# Substitutions in a minibinder designed against TsaE

The target was TsaE from Rhodocyclales, a protein involved in making the tRNA modification threonylcarbamoyladenosine.

Target sequence: MRTFLPDEQSTLDAGSAIANLIRGAALFRPPGFQIRLVGDLGAGKTTLVRGVLRGLGYLGRVKSPTYPLLETYHVDSVTVAHFDLYRLEAPSGFAEAGFEEVFAGEGIRFVEWPDRAGSLLPPADWIVTLQAQPPEGRVLDISGLTTVGCDALAALKL

The site considered here comprised the target's helical residues R50 and R54 and its loop residues Y58, L59, G60 and R61. The binder was a helical protein of 87 residues.

Starting sequence: MEPLEELRALFRKYGATEREFIEFMWAAEDNPELSPEDVRLLRRLAAAAGGRLPREIVETARRRFAEDFDEEELARLMAGLEALASQ

Here is the predicted structure of the unmutated complex.
């Protein structure tokens, strides 16, 4: 699936649509659902996560967990893990922090900068690519990688 | 009571809708400065409270946003709220 997002609000709205899908298809049920976020700094990865969390009813600040690498949210009975692996120095740090266990069981996982974990990152259900398209737009591309991921993508309504 | 739920109840007490409260929270968390829309809402609450934004709203907001904001961000938001409580 590929679509143009003309501004920041449309990125938030896309996140809200993903939140509706998460709830409607219960994607948080075991084994959970992993979304990898690919794109340069400022491409809208964190804005998309903010849109999802807002769509689930979260009222607090959403920023990328650049220093702690992981922020966990509990909203609408859904556990959401948001990773930003930009500052991860080596893939072994992912395992040493115990992050692999976050991918076991229920929950939704967003992973910014997934390549930093190398092969230690479990297989994703979606890859989401955001590419800036000046002056204010971006192209959103979503690929399903598992049967659950492909089925969820077919049900997504942006 | 948690500061967030206390603030929600205070907004409702002075006539804000649930949607207006949610949008206020999102706007403040994005930019710790009152938008024109925020000011319009807060002035309406002030009118319902007798002309000034109630001190309890100002102090509850301080406690809530201190959870997310650094000192400079909090000071910017609170300057706007204090102005509405002083008029």
């Amino acid at each position: 699936m590929r679509t143009f997002l003309p501004d920041e609000q449309s990125t938030l709205d896309a996140g809200s649509a993903i939140a509706n899908l998460i709830r409607g298809a219960a994607l948080f049920r075991p084994p959970g659902f992993q979304i990898r976020l690919v794109g340069d700094l400022g491409a809208g990865k964190t804005t998309l996560v903010r849109g999802v969390l807002r769509g689930l009813g979260y009222l607090g600040r959403v920023k990328s967990p650049t220093y702690p690498l992981l922020e966990t949210y509990h909203v609408d009975s859904v556990t959401v893990a948001h990773f930003d692996l930009y500052r991860l120095e080596a893939p072994s740090g992912f395992a040493e922090a115990g992050f692999e266990e976050v991918f076991a069981g229920e929950g939704i996982r967003f992973v910014e900068w997934p390549d930093r974990a190398g092969s230690l990152l479990p297989p994703a259900d979606w890859i989401v690519t955001l590419q800036a398209q000046p002056p204010e737009g971006r192209v959103l591309d979503i690929s399903g990688l598992t049967t659950v991921g492909c089925d969820a993508l077919a049900a997504l309504k942006l | 009571m948690e500061p967030l739920e206390e603030l929600r109840a205070l907004f409702r007490k002075y006539g804000a809708t649930e949607r207006e409260f949610i949008e206020f929270m999102w706007a403040a968390e994005d930019n710790p400065e009152l938008s024109p829309e925020d000011v319009r809402l807060l002035r309406r609450l002030a009118a319902a409270a007798g002309g000034r934004l109630p001190r309890e709203i100002v102090e509850t907001a301080r406690r809530r946003f201190a959870e997310d904001f650094d000192e400079e961000e909090l000071a910017r938001l609170m300057a706007g709220l204090e102005a509405l409580a002083s008029q």

Every structure and every judgement of binding below was computed, not measured. Each round made substitutions in the template, meaning the best design up to that point, and was compared with it. The first template was the starting design, which could not be placed reliably on the target.

## Round 1: R64S

R64S, in the binder's helix 4, was predicted to destabilize the complex. It exchanged a long, positive side chain for a small polar one, but neither version had a dependable pose from which to explain the difference.

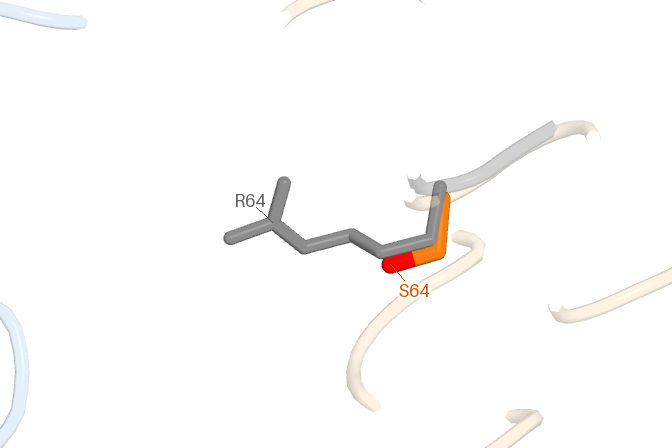
R64S, with no target residue near enough to draw and the old binder laid onto the new pose; close-ups show old side chains in gray, new ones in orange and target residues in blue. Only one of the repeated predictions is pictured each time, with dashes for its possible hydrogen bonds; the description keeps to bonds found in a majority of the models.

## Round 2: I22L/F69K/E73L

The I22L/F69K/E73L variant was expected to be a weaker binder. It altered the branching of a helix 2 side chain, put a charge in place of a loop aromatic and removed an acid from helix 5. Its placement remained uncertain.

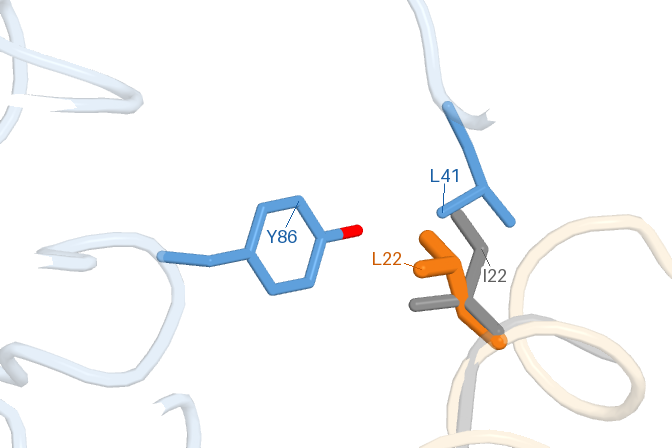
I22L near target L41 and Y86, with the old binder laid onto the new pose.

## Round 3: D30W

With D30W, the prediction was a less stable complex. Replacing this helix 2 acid with a bulky aromatic ring produced no well-defined interface.

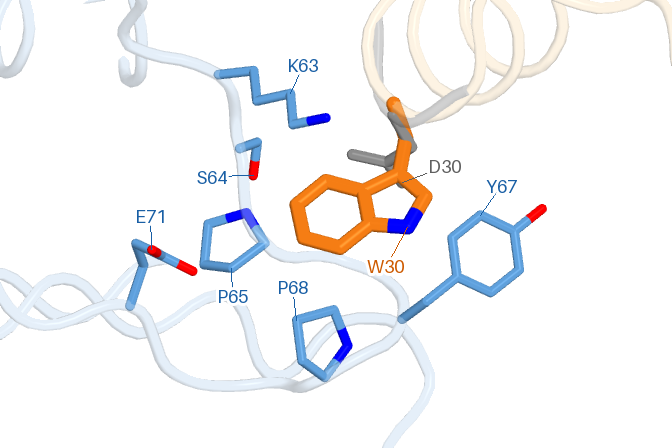
D30W near target K63, S64, P65, Y67, P68 and E71, with the old binder overlaid.

## Round 4: P32E

P32E was expected to make a weaker binder. Glutamate brought flexibility and negative charge to the loop after helix 2, but the binder still had no settled position.

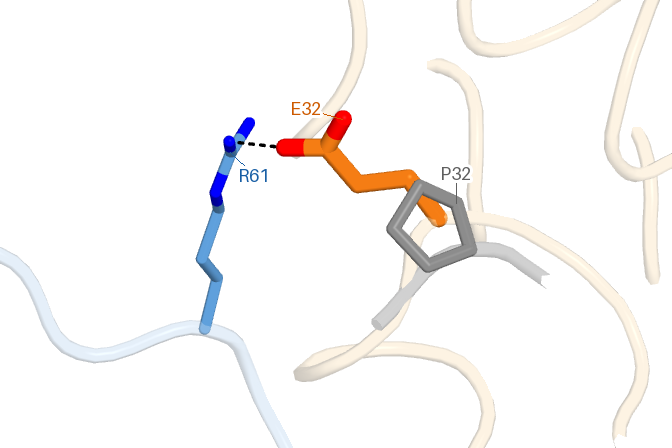
P32E beside target R61.

## Round 5: L4F/E29D/R64Q

Together, L4F/E29D/R64Q were predicted to destabilize the complex. They enlarged a hydrophobic residue in helix 1, shortened an acid in helix 2 and neutralized a charge in helix 4. No contacts were reliable enough to interpret.

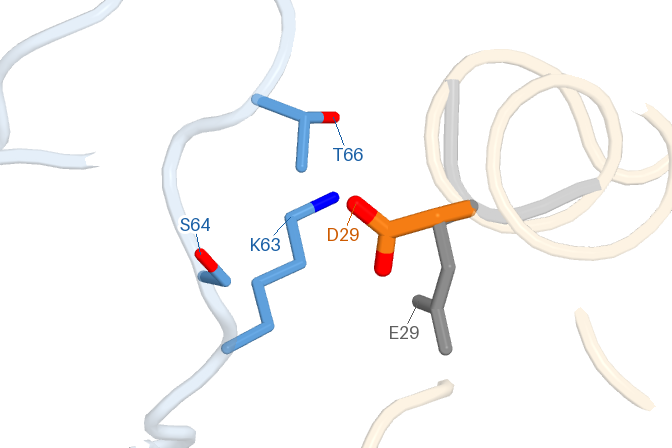
E29D near target K63, S64 and T66, with the old binder overlaid.

## Round 6: E29K/D30S/R64N

E29K/D30S/R64N gave a design expected to bind more weakly. Two neighbouring acids in helix 2 became lysine and serine, and helix 4 lost an arginine, without resolving where the binder sat.

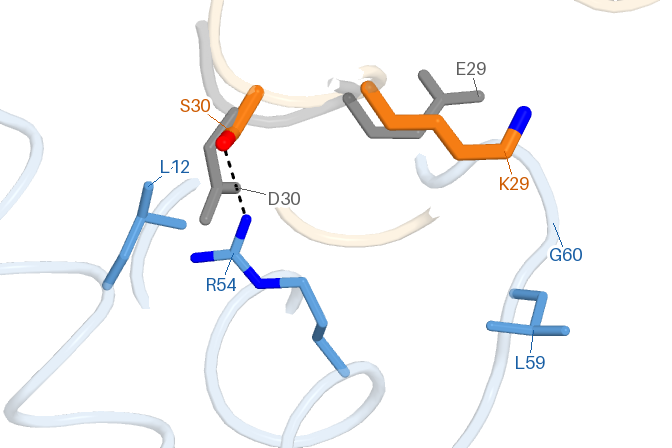
E29K and D30S near target L12, R54, L59 and G60, with the old binder overlaid.

## Round 7: I22L

On its own, I22L was predicted to destabilize the complex. Leucine kept the size and hydrophobicity of isoleucine, and the uncertain pose offered no explanation.

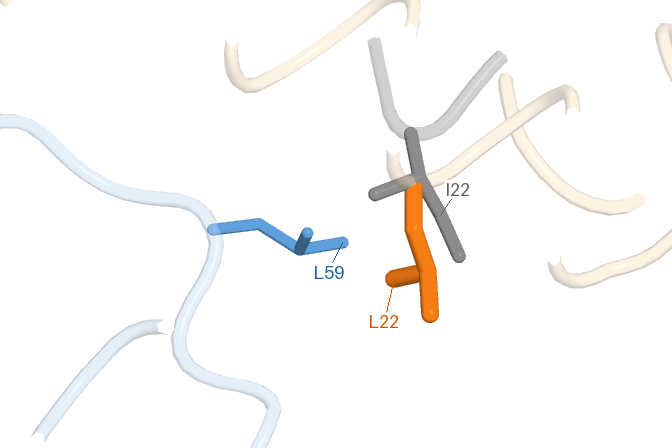
I22L beside target L59.

## Round 8: W26M/E29L/E73D

The design carrying W26M/E29L/E73D was expected to be a weaker binder. Helix 2 lost an aromatic ring and a charge, while the helix 5 acid became shorter. Again, no trustworthy binding mode emerged.

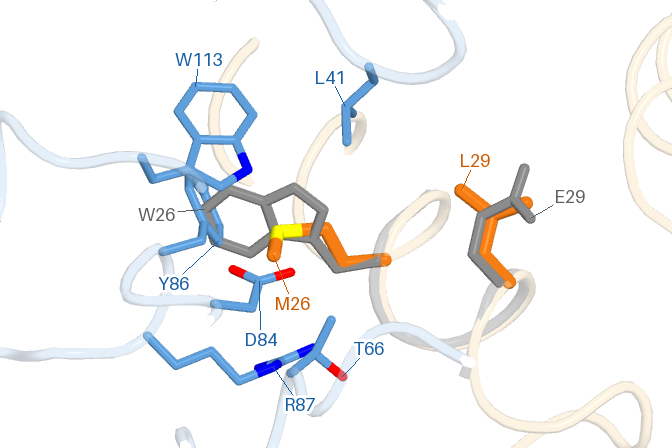
W26M and E29L near target L41, T66, D84, Y86, R87 and W113, with the old binder overlaid.

## Round 9: D68Y

D68Y lowered the predicted stability of the complex. Tyrosine replaced a small acid in helix 4, but the docking was too doubtful to show why this mattered.

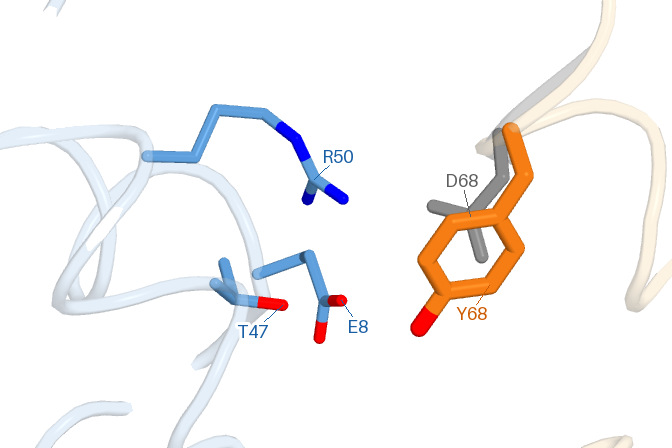
D68Y near target E8, T47 and R50, with the old binder overlaid.

## Round 10: R19E/I22R/R64W

For R19E/I22R/R64W, a weaker binder was expected. The substitutions reversed one charge and added another in helix 2, and put an aromatic in helix 4. The pose stayed unresolved, and the starting design remained the template.

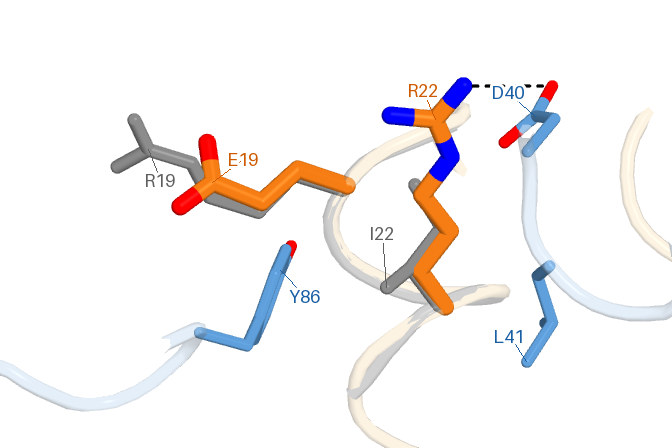
I22R and R19E near target D40, L41 and Y86, with the old binder overlaid.

## Round 11: E29N

E29N, in helix 2, was predicted to stabilize the complex greatly, and the variant became the template. With glutamate there had been no reliable pose. Asparagine now hydrogen-bonded to the backbone of target L59 and G60 and lay against G60 and R61, while its own backbone formed a hydrogen bond with R61.

The likely reason was that a short, neutral amide can both donate and accept hydrogen bonds, which suits an exposed loop backbone. Glutamate and aspartate cannot normally donate, lysine is long and charged, and leucine has no polar group. This fitted the earlier rounds, although aspartate, lysine and leucine had appeared only alongside other substitutions.

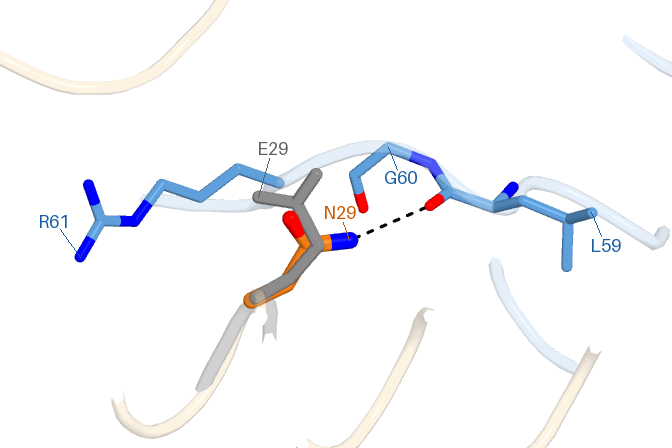
E29N with target L59, G60 and R61.

## Round 12: R8Q/D68N/F69L

R8Q/D68N/F69L was expected to yield a weaker binder and was not kept. In helix 1, R8 had grazed target L59, whereas glutamine made no lasting contact. N68 still rested against target R61 but lacked the hydrogen bond that D68 had made to its backbone. Leucine at loop position 69 preserved contact with R61.

The binder's N29 also lost its hydrogen bond to the G60 backbone. A looser hold on the target loop may have explained the result, but no single substitution could be blamed.

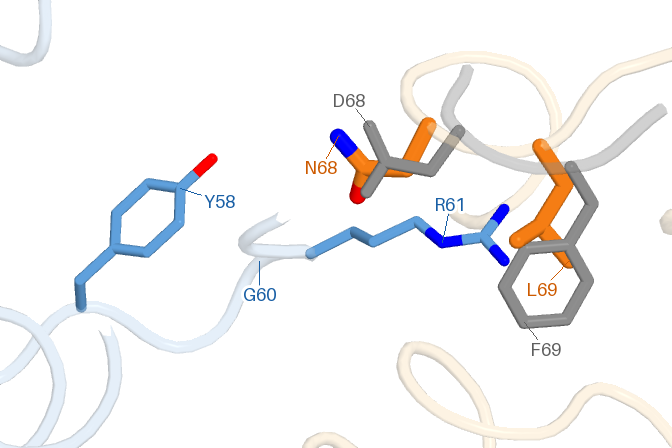
D68N and F69L with target Y58, G60 and R61.

## Round 13: I22A/D38S/R52P

The combination I22A/D38S/R52P was predicted to stabilize the complex, and all three substitutions passed into the template. I22 had packed against target L59, which the smaller alanine only brushed. Binder positions 38, in helix 3, and 52, in a loop, had no persistent target contact before or after.

Elsewhere, N29 stopped packing against target G60, and D68 lost its hydrogen bond to the R61 backbone. The contacts therefore did not explain the gain. Proline might have stiffened the binder's loop, but none of these substitutions was tested alone.

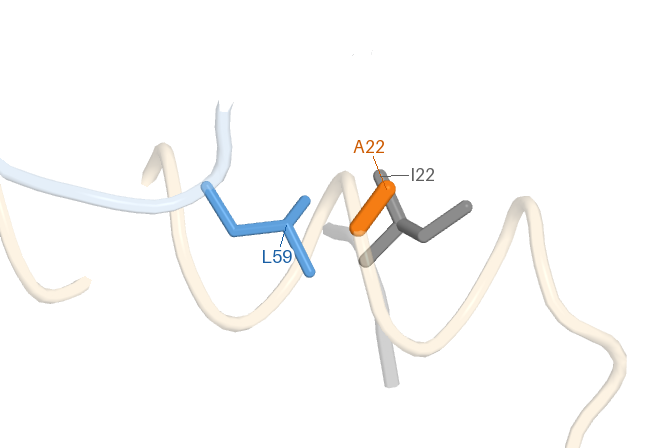
I22A beside target L59.

## Round 14: L4I/D68E/F69V

L4I/D68E/F69V was predicted to destabilize the complex, leaving the template unchanged. Isoleucine at position 4 sat more fully against target L59 than leucine had. The longer E68 traded packing against target R61 for a hydrogen bond to its backbone, while V69 scarcely reached R61, on which F69 had rested.

The binder's N29 regained packing against G60 but lost its hydrogen bond there. As in round 12, the setback coincided with losing both this bond and the ring of F69. Either could have mattered, since an aromatic face is a good partner for arginine.

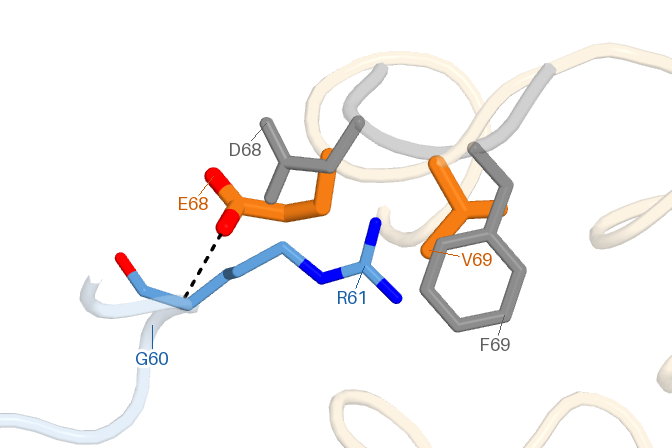
D68E and F69V with target G60 and R61.

## Round 15: W26G

W26G was expected to make a far weaker binder and was discarded. In helix 2, W26 had packed against target R54 and L59 and hydrogen-bonded to the backbone of Y58. Glycine made only a hydrogen bond from its own backbone to R54.

This single substitution suggested that the indole was an anchor, offering a broad face to arginine and leucine and an NH group to the loop backbone. Glycine may also have loosened the helix.

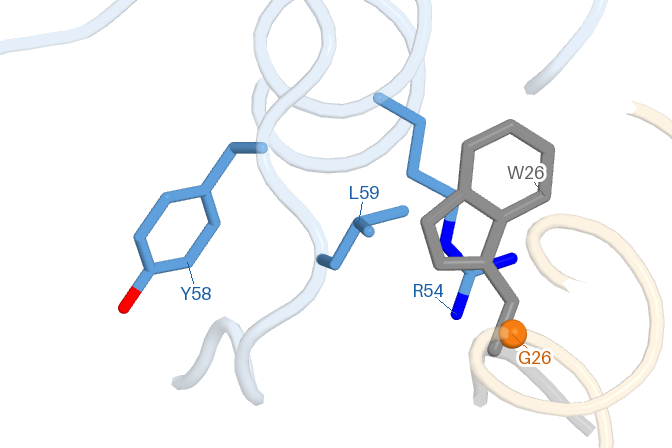
W26G with target R54, Y58 and L59.

## Round 16: N29L/D68Y/E73W

N29L/D68Y/E73W was predicted to destabilize the complex severely and was not retained. In the template, N29 had hydrogen-bonded to the target loop, D68 had lain against R61, and E73 had formed a salt bridge with R61. The variant could no longer be placed reliably.

Leucine could not reproduce the amide's hydrogen bonds, and the aromatics removed negative charge near R61. Losing N29 was a plausible cause in light of round 11, but the three effects could not be separated.

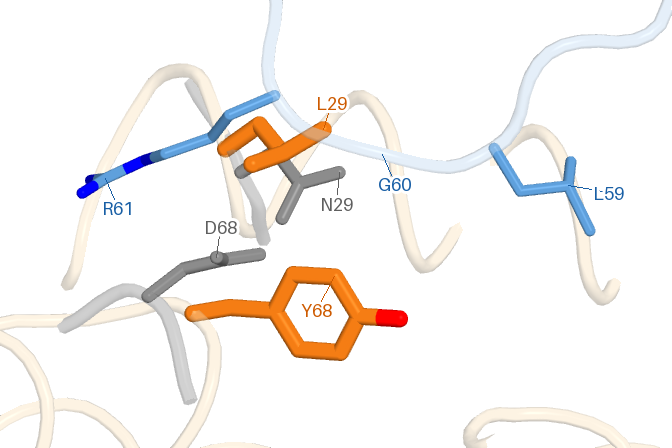
N29L and D68Y with target L59, G60 and R61, the variant laid onto the earlier design's pose.

## The final design and what the target favored

The best design came from round 13 and carried I22A/E29N/D38S/R52P. It had a confidently modelled interface and was expected to be a far stronger binder than the starting design.

Final sequence: MEPLEELRALFRKYGATEREFAEFMWAANDNPELSPESVRLLRRLAAAAGGPLPREIVETARRRFAEDFDEEELARLMAGLEALASQ

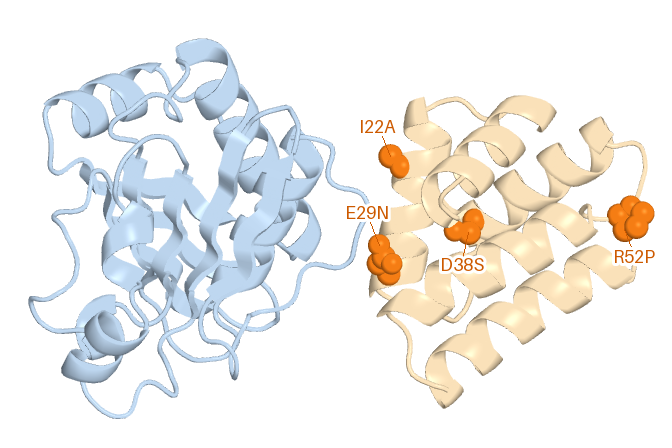
The whole final complex, with the target in pale blue, the binder in pale orange and side chains that differ from the start as orange spheres.

The predictions favored a binder that gripped the target's Y58–R61 loop and nearby R54, chiefly through helix 2. The clearest preferences, each supported by a single substitution, were for asparagine at binder position 29, to hydrogen-bond with the L59 and G60 backbone, and for tryptophan at 26, to cover R54 and L59 and bond to the Y58 backbone.

Aromatic and acidic residues completed the modelled interface, though their separate contributions were less certain. The binder's F21 lay against target L59, and D30 formed a salt bridge with R54. Target R61 was met by packing from D68 and F69 and by a salt bridge from E73. Position 22 needed no large side chain in the final combination.

The predictions argued against removing the ring at 26 or placing a charged or purely hydrophobic residue at 29. More tentatively, they also disfavored shrinking F69 or replacing the acids around target R61 with bulky aromatics.